The target is a gamma-glutamylcyclotransferase family protein from Gammaproteobacteria.

Target sequence: MSRTLREQVFVYGTLRRGGSNHRLLRDARLLGAHRTDPVFAMLDVGPYPGVVNGGETAIQGEVYAVTPAQFRELDALEDYPRTYTRQRIATPWGEAWIYLYRPRGQRLPQVPTGDWFHSSRR

Starting nanobody, numbered sequentially along the chain: EVQLVESGGGLVQPGGSLTLSCAASGSTFSEYAIAWYRQAPGKKRELVAGMNPHGNAGLMDSVKGRFTISRDNAKNSVYLQMNSLRAEDTAVYYCAASDPDVDGPNYWGQGTLVTVSS

The predicted pose of the binder on its target:
Amino acid sequence: MSRTLREQVFVYGTLRRGGSNHRLLRDARLLGAHRTDPVFAMLDVGPYPGVVNGGETAIQGEVYAVTPAQFRELDALEDYPRTYTRQRIATPWGEAWIYLYRPRGQRLPQVPTGDWFHSSRR
Amino acid sequence: EVQLVESGGGLVQPGGSLTLSCAASGSTFSEYAIAWYRQAPGKKRELVAGMNPHGNAGLMDSVKGRFTISRDNAKNSVYLQMNSLRAEDTAVYYCAASDPDVDGPNYWGQGTLVTVSS
Repeated sequence: MSRTLREQVFVYGTLRRGGSNHRLLRDARLLGAHRTDPVFAMLDVGPYPGVVNGGETAIQGEVYAVTPAQFRELDALEDYPRTYTRQRIATPWGEAWIYLYRPRGQRLPQVPTGDWFHSSRR
Repeated sequence: EVQLVESGGGLVQPGGSLTLSCAASGSTFSEYAIAWYRQAPGKKRELVAGMNPHGNAGLMDSVKGRFTISRDNAKNSVYLQMNSLRAEDTAVYYCAASDPDVDGPNYWGQGTLVTVSS
């Protein structure tokens, strides 16, 4: 029997492979790439993206299985629940957490591709 | 190494139900995540539902409330219960497995055809 319990997180910005914060996930289990349902908007916050509910954009990202310690570190990076909150989404590996940006009255540009690293790729 | 075989596809009228089965052989797949994908003619393959080894399941919004995914690790099987079927559910349905040590789904079944038509 297996008693391994890990949360799954979907990352779409600086935590992705090649991103400035990916080191927090180097020892986490990468499950694979995933594109969400087209129910979000990706905002360009400047140095990083923020995804919000209520758009028509599918978000490109990566899903990781993380330990409790890794998950706490991600929450700290995202300043959860103040700067980002989180909710669950479906993935090929079950549900995973997505961090959702909390705009504070700002009008931010959108990234219509939903892919932070390939903003206009077709 | 695991081999996946889907079954249970067929012709069904709108509003009807089908249960798809995915049977694994070769290796015990109790540590694998299992997903259902579908591909309609002329469209890209899309995720329908996924489930991790511990029963954490996610359903894509297009099928929430109509489909249910379940697994029986003792039988090396995963099921997709499809209710309230619509014409847009017509597709070849594929079972896919993700080895815990390899990135992404890496084992695929050959598919089973579901046709929803009056």

All structures and effects described here are computed predictions, and none has been confirmed by experiment.

What does G104F, in the binder's CDR3, do to the starting design? Predicted affinity decreases sharply. Gly104 lightly contacts the target's Leu31, Gly32 and Trp93, whereas the mutant has no reliably predicted pose, perhaps because there is no room for a ring. The starting design remains the template, meaning the best design so far, on which each mutant is built.

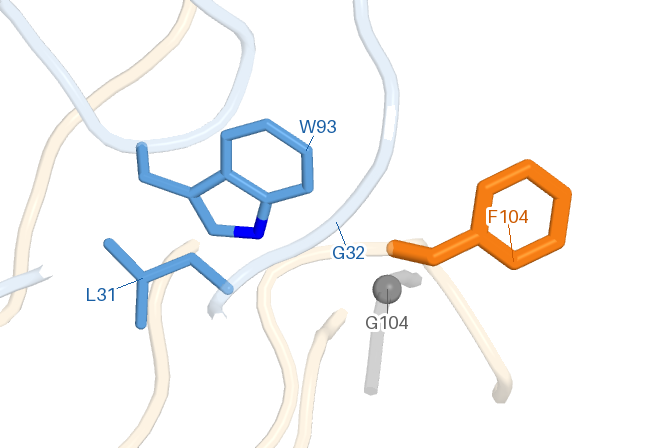
G104F laid onto the template's pose near target Leu31, Gly32 and Trp93, with the old residue gray, the new one orange and the target's residues blue. Only one of the repeated predictions is pictured each time, with dashes for its possible hydrogen bonds; the text follows the consensus of the predictions, so the two can differ.

How does G58P, in CDR2, fare? Predicted binding is much weaker. Binder Gly58 skims the target's Ala90, Gly94 and Glu95, and with proline the nanobody cannot be placed with confidence. The ring may crowd this stretch or forbid a backbone shape that glycine allows.

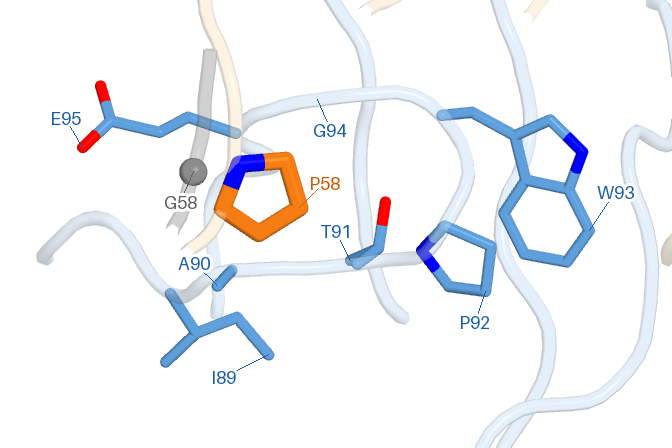
G58P on the template's pose, beside target residues Ile89 through Glu95.

What if the same position takes a flexible, polar side chain, as in G58Q? This is also predicted to weaken binding greatly. No dependable complex emerges, which suggests that proline's rigidity is not the only difficulty at this close approach to the target.

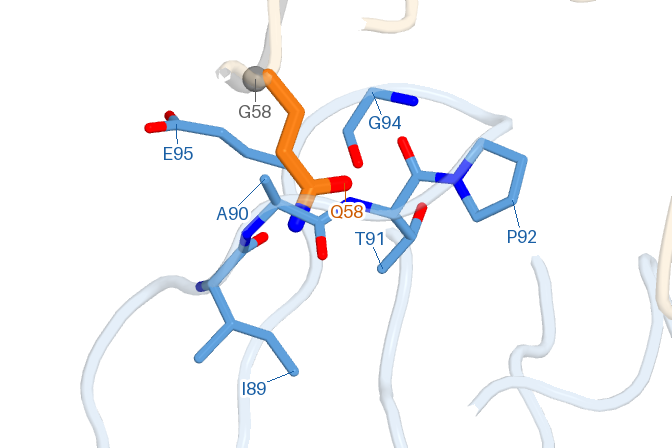
G58Q overlaid on the template, with target Ala90, Gly94 and Glu95.

What follows from G50E, also in CDR2? Predicted affinity decreases steeply. Binder Gly50 grazes the target loop at Thr91, Pro92 and Gly94. The mutant's placement is uncertain, plausibly because glutamate brings both bulk and charge against uncharged residues.

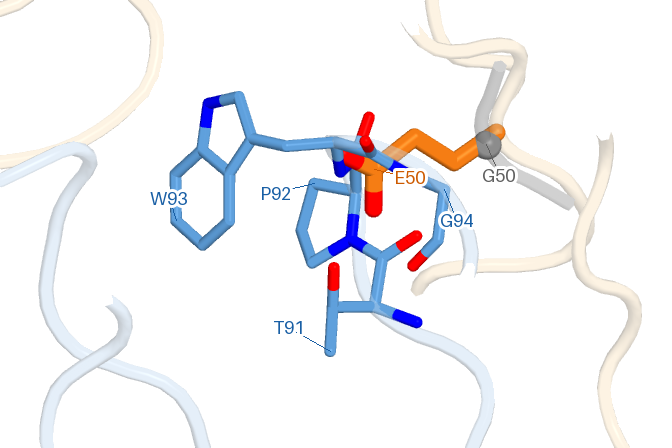
G50E on the template's pose, by target Thr91 through Gly94.

How does the CDR2 substitution N56P compare with the template? The mutant is far less likely to bind, by the model. Binder Asn56 rests against target Glu95 and hydrogen-bonds to its backbone. Proline cannot donate a hydrogen bond and restricts the loop, either of which could explain why no convincing pose appears.

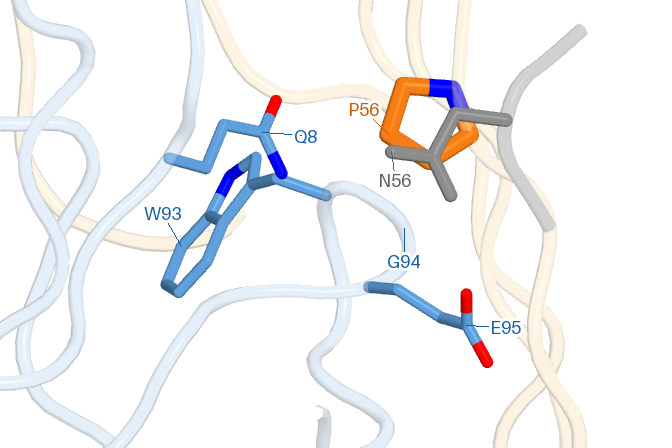
N56P overlaid on the template, near target Gln8, Gly94 and Glu95.

What does an aromatic side chain do in G58W? Predicted binding is weaker. Glycine's light contacts again give way to an uncertain pose, consistent with crowding. The contacts do not explain why tryptophan costs less than the smaller proline or glutamine.

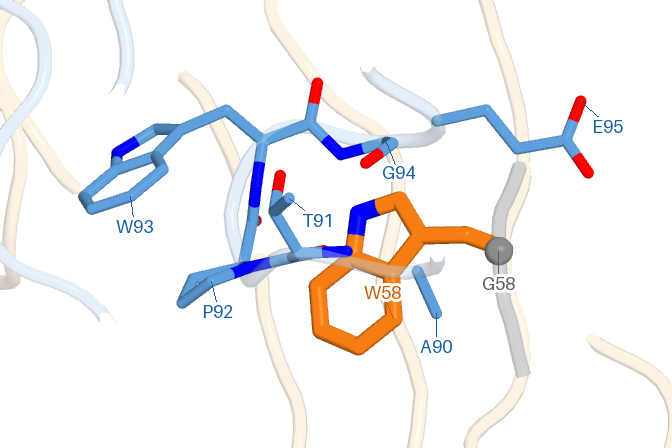
G58W on the template's pose, alongside target Ala90 through Glu95.

And the branched, aliphatic side chain of G58I? Predicted affinity decreases greatly. The nanobody has no well-defined position, so a hydrophobic side chain appears no more suitable near target Ala90 and Gly94 than a polar one.

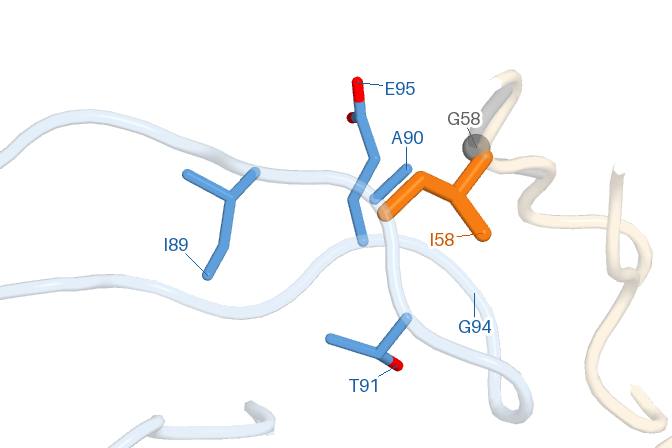
G58I superimposed on the template, with target Ile89, Ala90 and Gly94.

What happens when G58R adds a positive charge there? It is predicted to weaken binding severely. Arginine could in principle pair with target Glu95, but no trustworthy pose results. Space probably matters more here than charge.

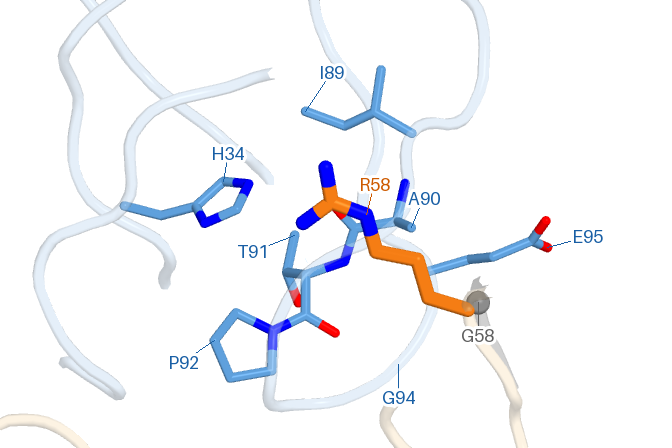
G58R on the template's pose, near target His34, Ala90 and Glu95.

What is the effect of N52T in CDR2? Predicted binding is far weaker. Binder Asn52 makes only faint contact with target Gln8, Trp93 and Gly94, yet the mutant cannot be reliably placed. Threonine is also polar, but it branches nearer the backbone and may lack the amide's reach.

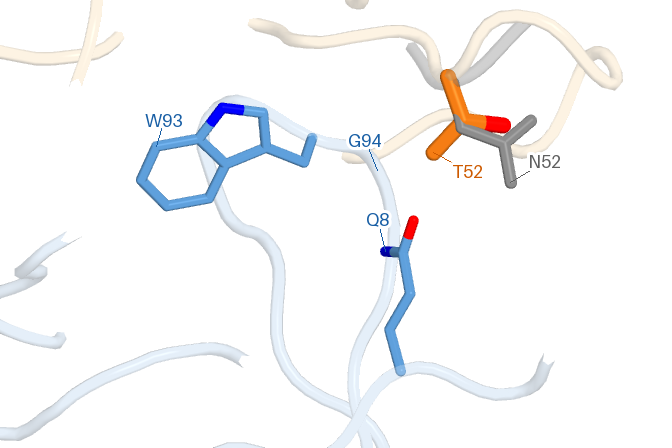
N52T overlaid on the template, with target Gln8, Trp93 and Gly94.

How does position 50 respond to the uncharged substitution G50L? By the model, this mutant is much less likely to bind. As with glutamate, the fit against the target's Thr91, Pro92 and Gly94 becomes uncertain, pointing to size as the shared problem.

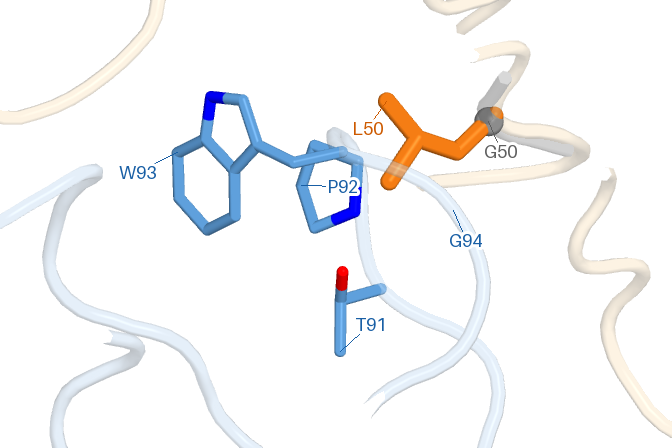
G50L superimposed on the template, beside target Thr91 through Gly94.

What does V102Q do in CDR3? Predicted affinity increases. Binder Val102 brushes target Leu31, while Gln102 brushes target Arg29 instead. A polar amide may suit the arginine's surroundings, though such light contacts do not establish a cause. This mutant becomes the template.

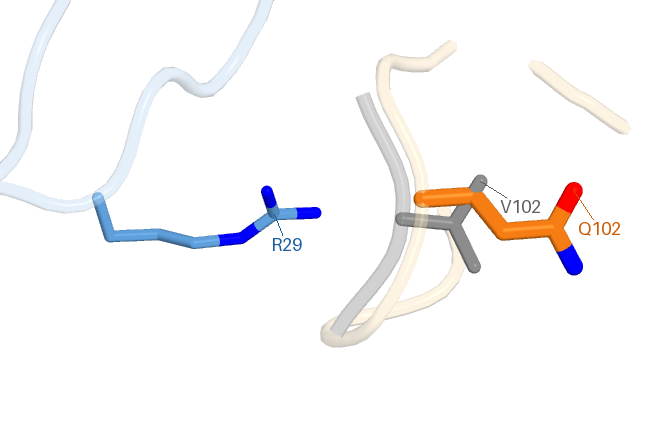
V102Q shown with target Arg29.

How does H54E, in CDR2, affect this template? It is predicted to strengthen binding. Binder His54 has no consistent partner, whereas Glu54 lies against target Leu5. The gain may come from glutamate's methylene groups meeting the leucine, since no salt bridge appears. H54E is carried forward with V102Q.

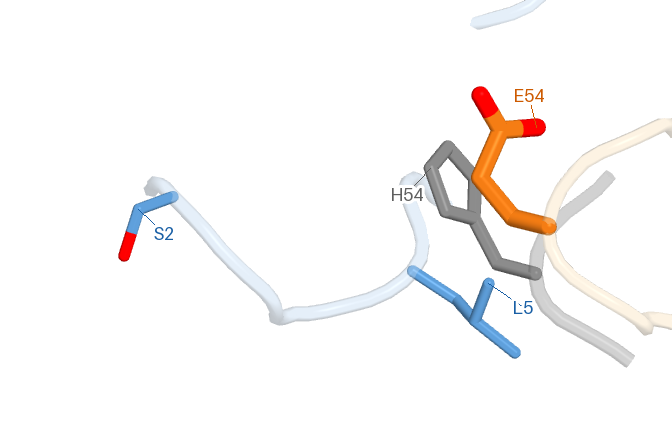
H54E shown with target Ser2 and Leu5.

What comes of A57P in CDR2? Predicted affinity decreases. Binder Ala57 only skims target Gly94 and Glu95, while Pro57 forms a backbone hydrogen bond with Glu95, and binder Asn52 gains contact with target Trp93. However, binder Asn56 loses its packing against target Gly94, and binder Gly104 loses its backbone hydrogen bond to target Leu31. These losses seem to outweigh the gains, and Ala57 stays.

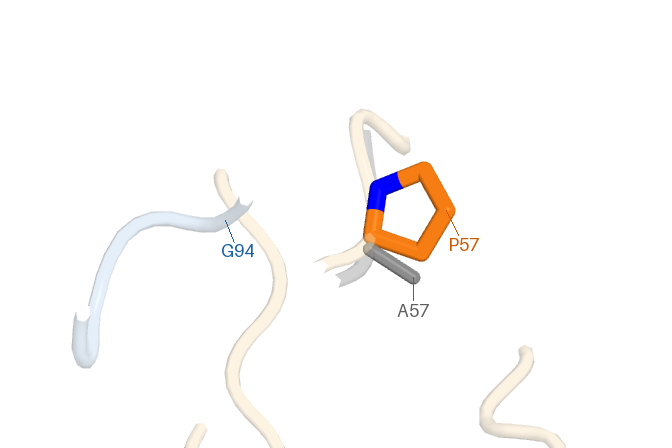
A57P next to target Gly94.

Does M51I, in CDR2, alter the outcome? Predicted binding is essentially unchanged. Both residues make marginal contact with target Pro92, Trp93 and Gly94, so the interface appears indifferent to this hydrophobic exchange. The template keeps Met51.

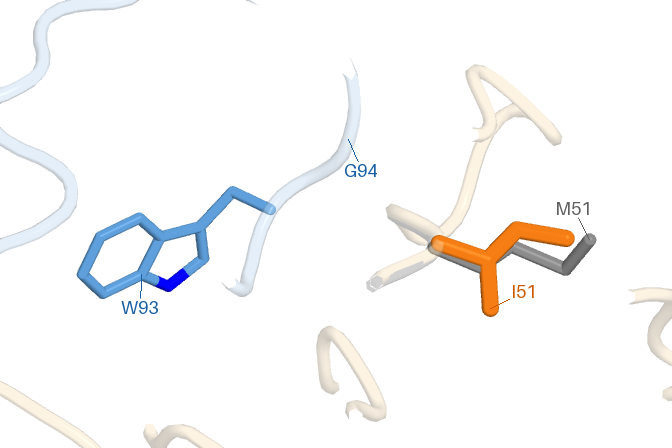
M51I with target Trp93 and Gly94.

What does G58K do in the current template? Predicted affinity decreases sharply. No credible pose replaces glycine's close approach to target Ala90, Gly94 and Glu95. Lysine thus joins the other substitutions here in suggesting a need for glycine's small size or backbone freedom.

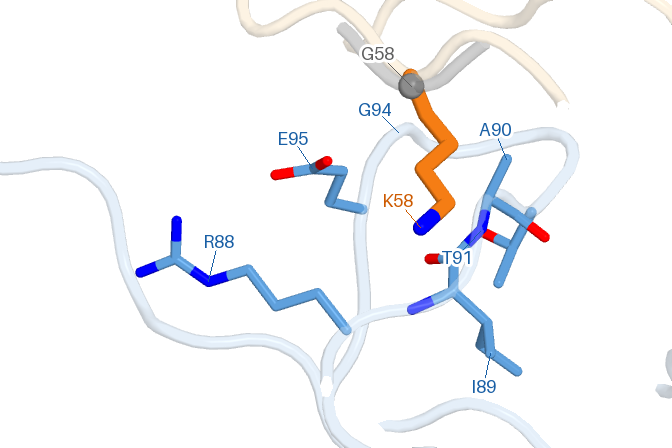
G58K on the template's pose, near target Arg88, Ala90 and Glu95.

How does P105F, in CDR3, turn out? Predicted binding is weaker. Binder Pro105 lightly touches target Pro92 and Trp93, and Phe105 presses more fully against both, so contacts alone do not explain the decline. Proline may help hold CDR3 in shape, and it is retained.

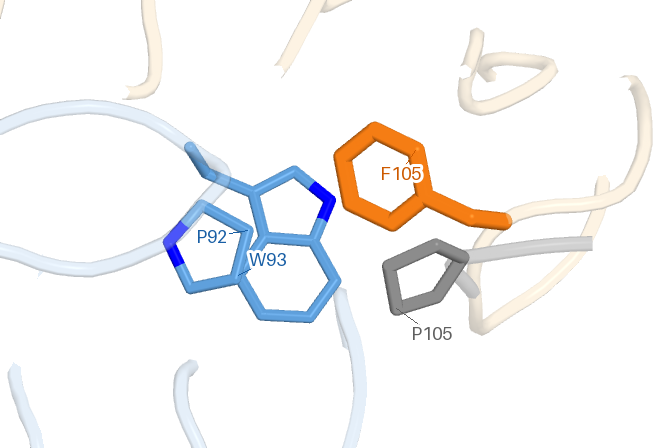
P105F beside target Pro92 and Trp93.

What about N56H, back in CDR2? The substitution is predicted to weaken binding. Binder Asn56 sits against target Gly94 and hydrogen-bonds to the Glu95 backbone, while His56 contacts target Leu5 instead. Binder Asn52 gains a backbone hydrogen bond with target Trp93, but the one between binder Gly104 and target Leu31 disappears. Together with N56P, this suggests that asparagine's bond to Glu95 is hard to replace, and Asn56 stays.

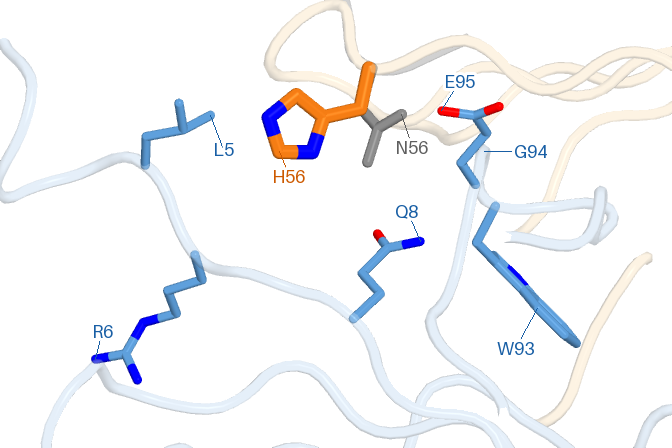
N56H among target Leu5, Trp93, Gly94 and Glu95.

What results from D103P in CDR3? Predicted affinity increases. Binder Asp103 forms a salt bridge with target Arg17 and contacts target Gly32, and Pro103 trades both for packing against target Leu30. Nonpolar contact and a stiffer loop may be worth more here than the charge pair. The substitution is kept.

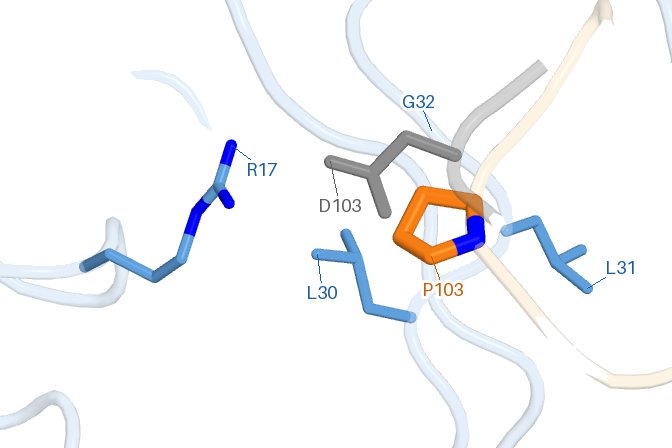
D103P with target Arg17, Leu30, Leu31 and Gly32.

The best design overall is V102Q/H54E/D103P, with a confidently modelled interface and much stronger predicted binding than the starting nanobody.

Final sequence: EVQLVESGGGLVQPGGSLTLSCAASGSTFSEYAIAWYRQAPGKKRELVAGMNPEGNAGLMDSVKGRFTISRDNAKNSVYLQMNSLRAEDTAVYYCAASDPDQPGPNYWGQGTLVTVSS

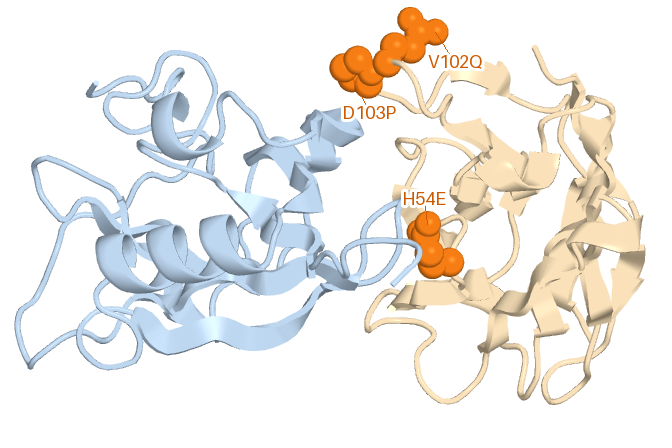
The final complex, with the target pale blue, the binder pale orange and the V102Q/H54E/D103P side chains as orange spheres.

The predictions favor a binder that fits closely around the target loop from Thr91 to Gly94. The binder's Ala33, Ser98 and Pro105 meet target Trp93, with Ser98 adding a hydrogen bond, while its Ala35 and Leu47 give target Pro92 a nonpolar surface. Binder Met60 lies against target Asp37 and Ala90. In CDR2, asparagine is favored at position 52, which hydrogen-bonds to target Gln8, and at 56, which bonds to the backbone of target Glu95. Glutamate is preferred to histidine at 54.

Along the target strand from Arg29 to Leu31, the predictions favor backbone hydrogen bonds from binder Pro100 and Gly104, a polar glutamine at 102 and a proline at 103 against target Leu30. They argue for keeping glycine at binder positions 50, 58 and 104, where every replacement tried lowers predicted affinity, and for avoiding threonine at 52, proline or histidine at 56, proline at 57 and phenylalanine at 105.